# A nanobody against a PAS domain S-box protein

The starting design was a 112-residue nanobody set against a helix and a neighbouring strand of a PAS domain S-box protein from *Thermodesulfobacterium thermophilum*. All structures and binding effects described here were computed, and none was measured.

Target sequence: MGISELQTKEWAHFKDIAKAILEAPSVGVLIYQENIVYANKFFLELIGYSLEELNRMSILDIFPLEEREYIKSVKERRLRGERFTRVYKELKILRKTGEIRYTLTFANTITYQGKPAGFVVLIDITRQKRLENIVLML

Starting nanobody: EVQLVESGGGLVQAGGSLRLSCVASGISIGGNELAWYRQPPGNERDWVATIADDKTYYADSVKGRFTVSRDNAKNTLYLQMNSLEPEDTATYYCWDQDEQIWGQGTLVTVSS

Computed backbone of the complex, before any changes:
């Protein structure tokens, strides 16, 4: 038994784990370069666009106007190959309908198909955020 | 206890300059990604500038007029604001991305 047989077994298990994460309900996953090039089913349902629509849009279009300059700066840094991780405790995104959703978002820079890309995992926290706002008003 | 405290805000005429300071305590800012944000009256908080290591990044509306810098020996982040315009009126906040903390803000008012 060689190293490649052990690595093959680990990769098979890793692929199963990765598939379960990507299919998990309530977890959005996307990869972007100039535009979004991968999105899991949950993210597409959350944002209200098809992947084909997202492929024709700037990633900035899924953000409210006040977020866009910052997001543009982050995108440009990652696409130039700068590697960094960010956690956003409350990032606003804009659905196709125009509705604002609040997310807990993890993002880092990865290599995707030989080029730098943004990798994003997010959870929709809009219900929790709205409940917190009611408590603060009391 | 980790704190960021902004200072240097005030009233200034259009075309004028101000220098904002953000002093950190309870942490060292060396190696951290730091930023300035501003919140105009009645509006959302907008990104202004970021400093990460030796690199600086700016919102388009402030490029060429604002300069972000830091002095690690004084544990202080700076924002030099030149050629101020009434649209620059806002409360300015410093942000430490690594610690995920905000300062309390300093008000800048630019009159015409």
């Amino acid at each position: 038994m060689g190293i490649s047989e052990l690595q093959t077994k680990e990769w098979a298990h890793f692929k199963d784990i990765a598939k379960a994460i990507l299919e998990a309900p309530s977890v959005g996953v996307l990869i972007y370069q100039e535009n979004i090039v991968y999105a899991n089913k949950f993210f597409l349902e959350l944002i209200g666009y098809s992947l084909e629509e997202l492929n024709r849009m700037s990633i900035l279009d899924i953000f409210p106007l006040e977020e866009r300059e910052y997001i543009k700066s982050v995108k440009e840094r990652r696409l130039r190959g700068e590697r960094f991780t960010r956690v956003y405790k409350e990032l606003k995104i804009l659905r196709k309908t125009g509705e604002i959703r609040y997310t807990l978002t993890f993002a880092n820079t990865i290599t995707y198909q030989g080029k730098p890309a943004g990798f994003v995992v997010l959870i929709d926290i809009t219900r929790q955020k709205r409940l917190e706002n009611i408590v603060l008003m009391l | 206890e980790v704190q960021l405290v902004e200072s240097g805000g005030g009233l200034v005429q259009a075309g004028g300059s101000l220098r904002l300071s953000c002093v950190a305590s309870g942490i060292s800012i060396g190696g951290n990604e730091l930023a300035w944000y501003r919140q105009p009256p009645g509006n959302e908080r907008d990104w202004v500038a970021t400093i990460a290591d030796d690199k600086t990044y700016y919102a388009d509306s402030v490029k060429g007029r604002f300069t972000v810098s830091r002095d690690n020996a004084k544990n202080t982040l700076y924002l030099q604001m030149n050629s101020l315009e009434p649209e620059d009126t806002a409360t300015y906040y410093c942000w430490d991305q690594d610690e995920q903390i905000w300062g309390q803000g300093t008000l800048v008012t630019v009159s015409s």

Residues are numbered sequentially along each chain, without an antibody numbering scheme.

The binder's Glu33, in CDR1, formed salt bridges with the target's Arg77 and Arg86. Tyr57, in CDR2, lay against target Arg77 and hydrogen-bonded to Glu82. In CDR3, Gln97 rested on target Arg86, and Gln100 hydrogen-bonded to the backbone of Val87.

The framework also took part. Its Trp47 covered the target's helical Glu69, Tyr70 and Ser73. Glu44 paired with target Lys92 but sat near the like charge of Glu66, while Asp60 made a backbone hydrogen bond with target Glu69, another nearby acid.

Each variant was compared with the reference, the best design up to that point. Changes always refer to the binder.

## Y57W + Q97L

Tyr57 had touched the target's Arg77 and Glu82, and Gln97 its Arg86. The pair brought a large predicted loss, and the nanobody could no longer be placed reliably. Tryptophan lacks tyrosine's hydroxyl and leucine lacks glutamine's amide, so either could have been responsible.

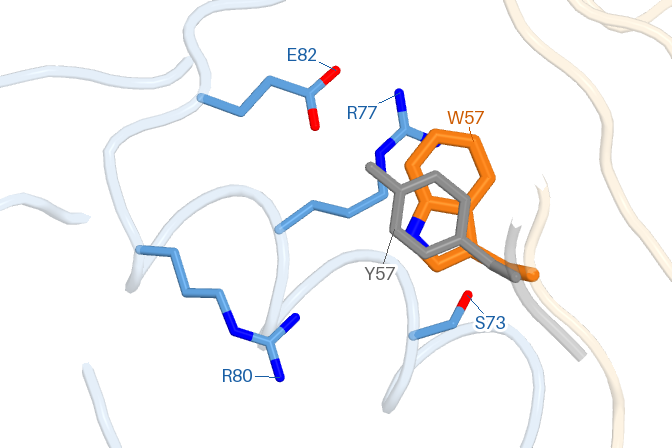
Y57W beside Ser73, Arg77, Arg80 and Glu82, with the old side chain gray, the new one orange and target residues blue. Here and below, any dashes link polar atoms that lie close in one sampled model; only those that persist from model to model count as bonds in the text.

## Q97S + Q100R

Both glutamines had faced the target's strand, Gln97 at Arg86 and Gln100 at the Val87 backbone. Predicted binding was sharply reduced, with no dependable model of the complex. Serine may have been too short to cover Arg86, and the new arginine may have been repelled by this basic stretch.

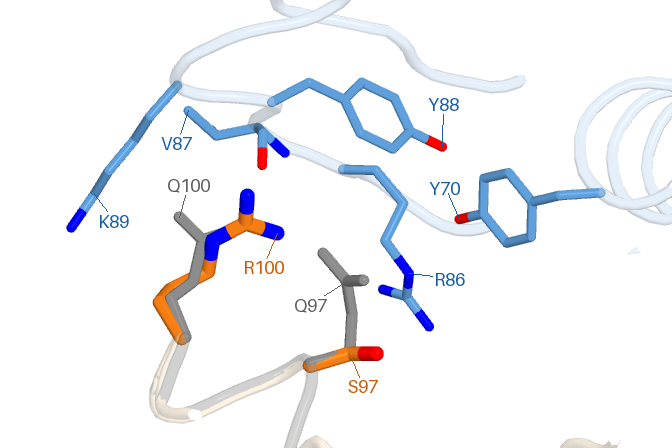
Q97S + Q100R laid onto the reference pose, with target Tyr70 and Arg86 through Lys89.

## L34M + A59K

Leu34 had no lasting target contact, and Ala59 only grazed target Glu69. The predicted effect was positive, and this variant became the reference. Met34 stayed off the target, while Lys59 lay against Glu69. A positive charge plausibly suited that acidic spot, though an indirect contribution from methionine was also possible.

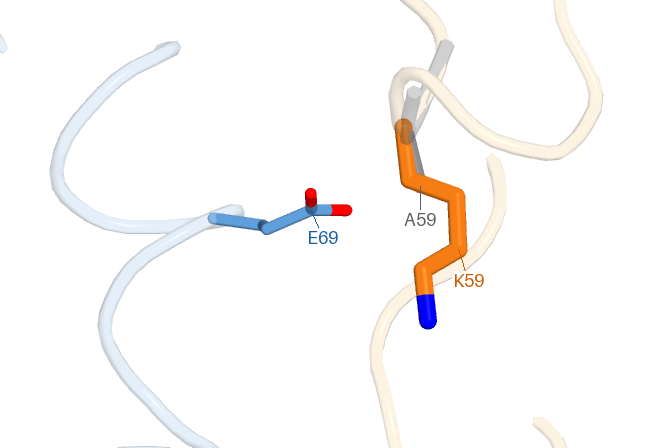
A59K next to target Glu69.

## K59E + Q97G

Lys59 had rested on target Glu69, and Gln97 now both contacted Arg86 and hydrogen-bonded to the Val87 backbone. The modelled interaction got much weaker and its geometry became uncertain. Glutamate probably brought like charges together, while glycine left no side chain to meet the strand.

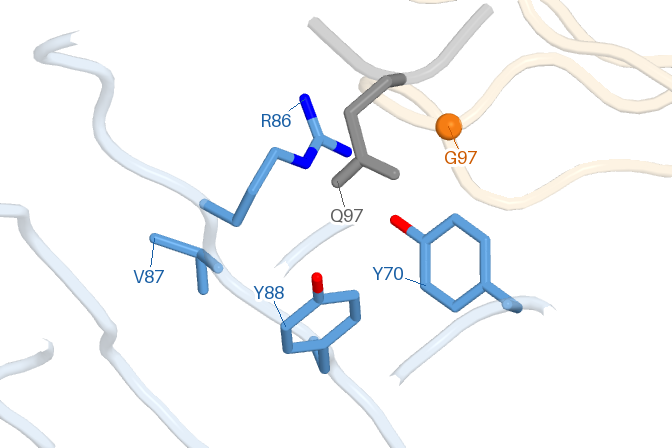
Q97G with target Tyr70, Arg86, Val87 and Tyr88.

## E33W + Y57Q

Glu33 had bridged the target's two arginines, and Tyr57 had linked Arg77 with Glu82. Replacing both was predicted to be highly damaging, and no trustworthy pose emerged. Losing a charge partner and an aromatic ring around the same arginine was the likely cause.

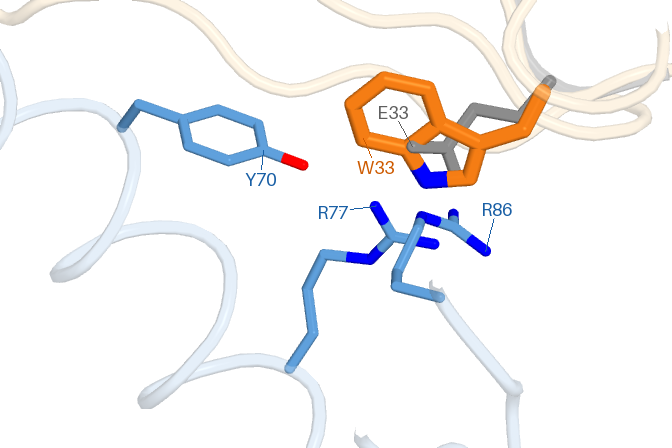
E33W superimposed on the reference pose, among target Tyr70, Arg77 and Arg86.

## T50V + K59R

Thr50 had brushed target Arg77, and Lys59 had lain on Glu69. Although both changes were conservative, the predicted loss was large and the binding mode unresolved. The small contact made by Thr50 did not explain this. Its hydroxyl may have mattered, or arginine's broader tip may have fitted poorly.

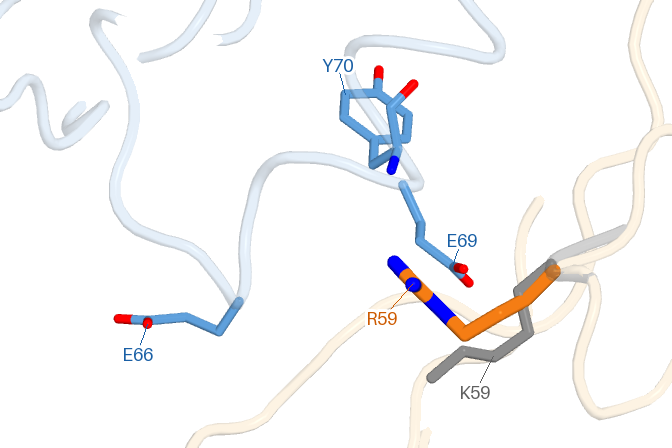
K59R laid onto the reference pose, near target Glu66, Glu69 and Tyr70.

## E33T + T50A

Both old residues had reached target Arg77, Glu33 through a salt bridge and Thr50 only marginally. Predicted binding fell steeply, leaving no credible arrangement. A short, neutral threonine could not replace the ionic links to Arg77 and Arg86, which seemed the simplest explanation, although T50A may have contributed.

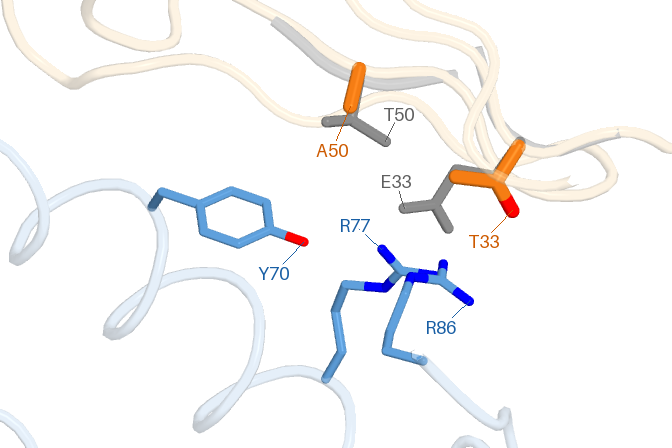
E33T + T50A overlaid on the reference pose, with target Tyr70, Arg77 and Arg86.

## D53G + Q97F

Asp53 had made no persistent target contact, whereas Gln97 had engaged Arg86 and the Val87 backbone. Predicted binding was improved, and both changes were carried into a new reference.

Phe97 gave up the hydrogen bond but lay against both Tyr70 and Arg86 of the target, and the binder's Asp98 gained a salt bridge to Arg86. An aromatic face suits both a tyrosine ring and arginine's flat guanidinium group, so it probably helped. Gly53 remained out of contact, but its share could not be separated.

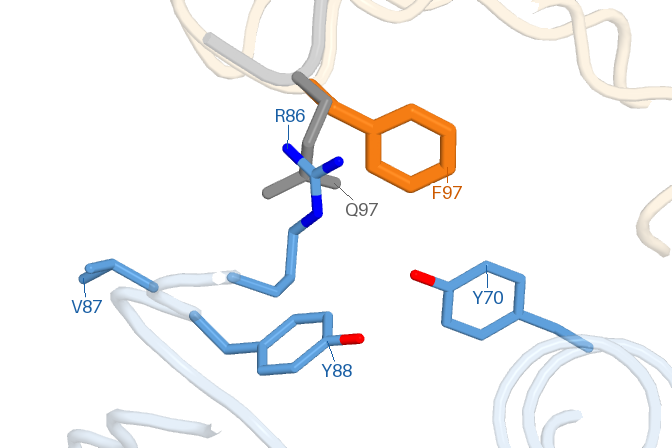
Q97F among target Tyr70, Arg86, Val87 and Tyr88.

## Y57F + F97Y

One hydroxyl was removed from the ring touching target Arg77 and Glu82, and another added to the ring touching Tyr70 and Arg86. The predicted effect was strongly negative. Both rings kept their packing partners, but Phe57 lost the hydrogen bond to Glu82. That loss, or a poorly accommodated hydroxyl at position 97, may have accounted for the result.

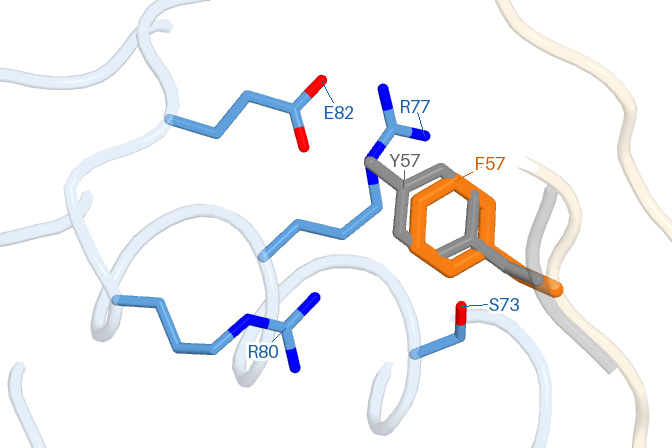
Y57F with target Ser73, Arg77, Arg80 and Glu82.

## K55Q + Y57M

Lys55 had only skimmed target Glu82, to which Tyr57 was hydrogen-bonded while resting on Arg77. The modelled interaction got weaker. Met57 still lay on Arg77 but lacked the bond to Glu82, and Gln55 hydrogen-bonded to target Arg80. Elsewhere, Lys59 gained a salt bridge with target Glu69, and Asp60 lost one it had formed with Lys72. The new polar contacts apparently did not make up for those lost.

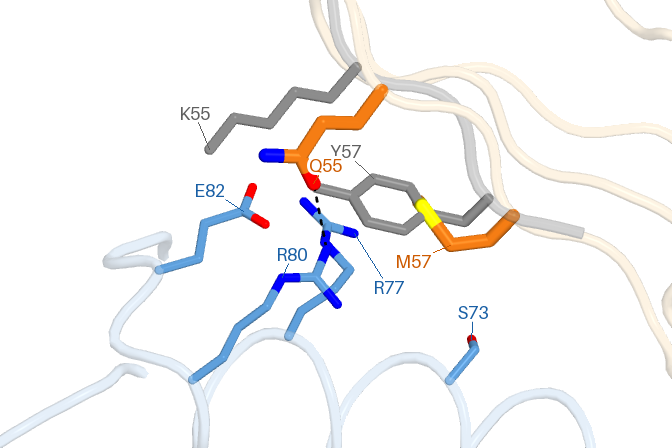
K55Q + Y57M near target Ser73, Arg77, Arg80 and Glu82.

## E33Q + F97L

Glu33 had paired with target Arg77 and Arg86, and Phe97 had covered Tyr70 and Arg86. A large predicted loss followed, with no reliable docked structure. Glutamine kept the shape without the charge, and leucine the hydrophobicity without the ring, so Arg86 was probably deprived of two partners at once.

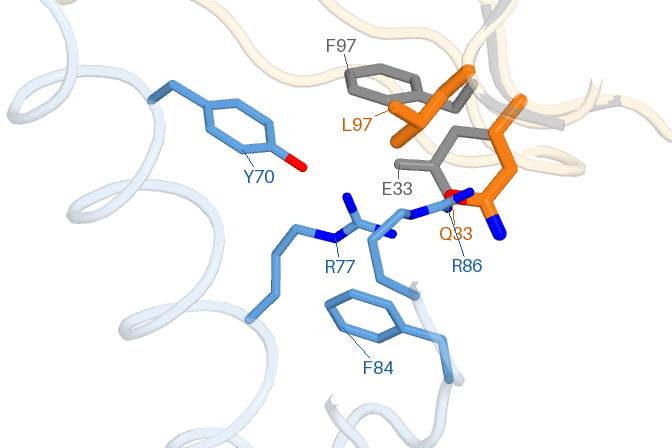
E33Q + F97L placed on the reference pose, with target Tyr70, Arg77, Phe84 and Arg86.

## K59A + D98S

Lys59 had contacted target Glu69, and Asp98 had formed a salt bridge with Arg86. Removing both charges was predicted to be advantageous, and the variant became the reference.

The restored Ala59 hardly reached Glu69, and Ser98 made no stable target contact. Glu33 stopped packing against Arg86 but kept its salt bridges. These reduced contacts did not explain the gain, but the result suggested that neither Lys59 nor Asp98 was essential.

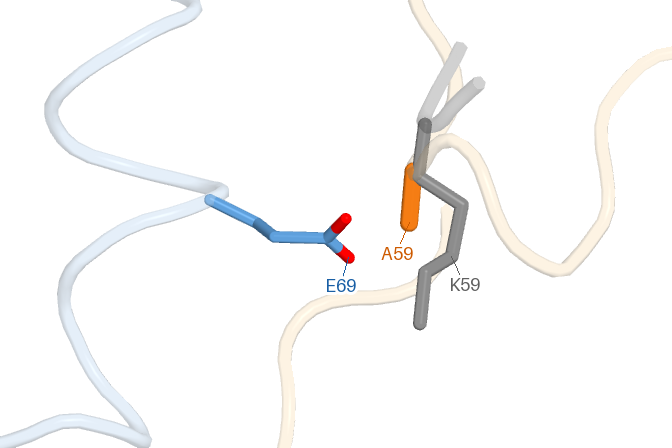
K59A next to target Glu69.

## K55H + Y57I

Lys55 had been at the fringe of target Glu82, and Tyr57 had engaged both it and Arg77. Predicted binding was greatly reduced, and the model settled on no clear pose. Short, branched isoleucine could probably neither spread over the arginine nor replace the hydrogen bond, while histidine's part remained unknown.

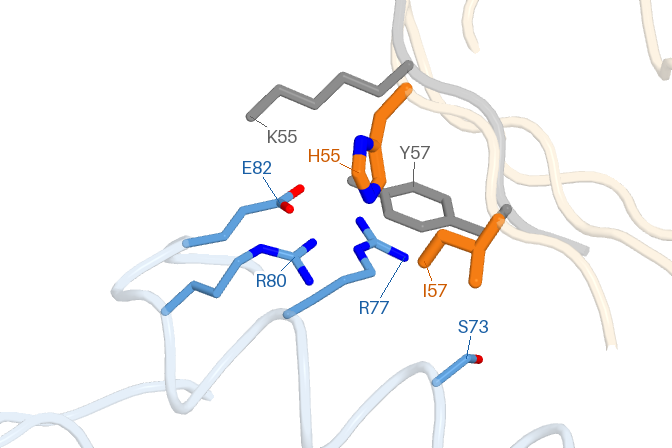
K55H + Y57I with target Ser73, Arg77, Arg80 and Glu82.

## A59I + F97L

Ala59 had made minimal contact with target Glu69, while Phe97 had spanned Tyr70 and Arg86. The pair was predicted to be very damaging. Ile59 pressed against Glu69, but Leu97 only grazed Tyr70 and no longer covered Arg86. Glu33 regained its packing on Arg86, and Asp60 lost its salt bridge to target Lys72. The missing ring was a likely cause, though a branched hydrophobe beside an acid may also have been costly.

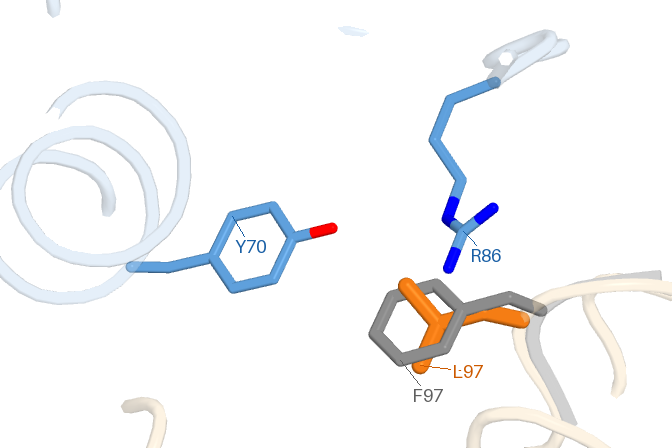
F97L with target Tyr70 and Arg86.

## K55R + F97W

Lys55 had lightly touched target Glu82, and Phe97 had lain on Tyr70 and Arg86. Predicted binding was essentially unchanged, so the reference was kept. Arg55 formed a salt bridge with Glu82, and Trp97 added target Tyr88 to the ring's partners. The site seemed to have room for a larger aromatic, but the extra contacts brought no net benefit.

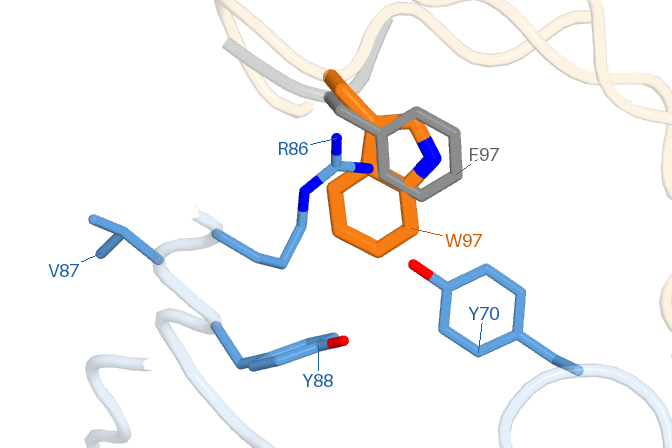
F97W among target Tyr70, Arg86, Val87 and Tyr88.

## E33Q + Y57N

Glu33 had held the target's Arg77 and Arg86, and Tyr57 its Arg77 and Glu82. With amides at both positions, the modelled interaction became far weaker and the placement doubtful. Hydrogen-bonding ability alone was apparently no substitute for the acid's charge and the ring's reach.

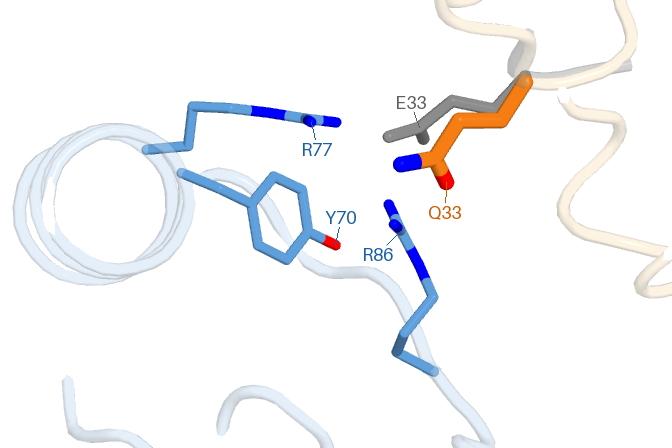
E33Q superimposed on the reference pose, with target Tyr70, Arg77 and Arg86.

## T50I + Y57W

Thr50 had sat at the edge of target Arg77, and Tyr57 had lain on it while bonding to Glu82. The predicted effect was heavily negative, with no convincing complex. Two bulkier side chains, both without a hydroxyl, may have crowded the arginine and left Glu82 without its partner.

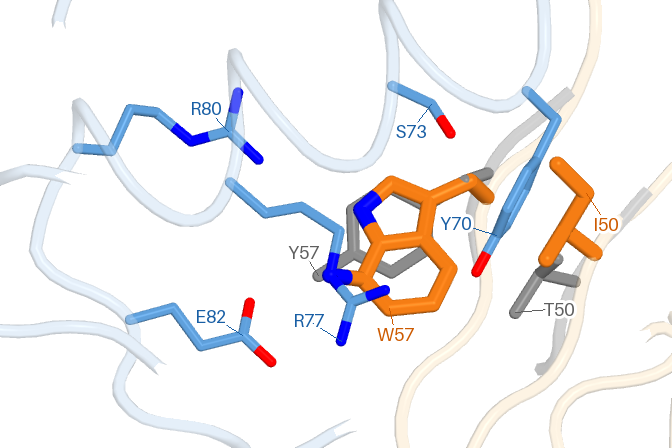
T50I + Y57W with target Tyr70, Ser73, Arg77, Arg80 and Glu82.

## What this target wants from a binder

The best design overall was the K59A + D98S variant, which differed from the start by L34M + D53G + Q97F + D98S. Its predicted binding was much improved over the starting design, and its interface was modelled with confidence.

Final nanobody: EVQLVESGGGLVQAGGSLRLSCVASGISIGGNEMAWYRQPPGNERDWVATIAGDKTYYADSVKGRFTVSRDNAKNTLYLQMNSLEPEDTATYYCWDFSEQIWGQGTLVTVSS

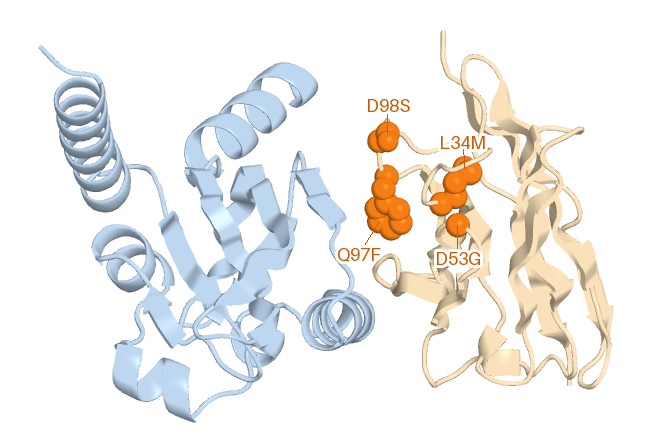
The final complex, with the target pale blue, the binder pale orange and side chains that differ from the start as orange spheres.

Because changes always came in pairs, the preferences at single positions are inferences. The predictions favored a binder built around the target's Arg77 and Arg86. This meant glutamate at position 33 to pair with both, tyrosine at 57 to cover Arg77 and hydrogen-bond to Glu82, and phenylalanine at 97 to lie against Tyr70 and Arg86. Tryptophan at 97 was tolerated alongside K55R.

Around this core, the final model kept the binder's Trp47 on the target helix, with Glu44 and Asp60 paired to target Lys92 and Lys72, although these three were never varied. The binder's Glu99 and Gln100 made hydrogen bonds involving the backbone at target Lys89, and Gln100 also at Val87. Alanine or lysine was acceptable at position 59, and position 98 needed no charge.

The predictions argued against replacing Glu33, Thr50 or Tyr57, since every variant that did so fared worse. The same held for leucine, serine, glycine or tyrosine at 97, for glutamate, arginine or isoleucine at 59, and for arginine at 100. Keeping charge and ring shape matched to the two target arginines appeared to matter more than adding contacts at the rim.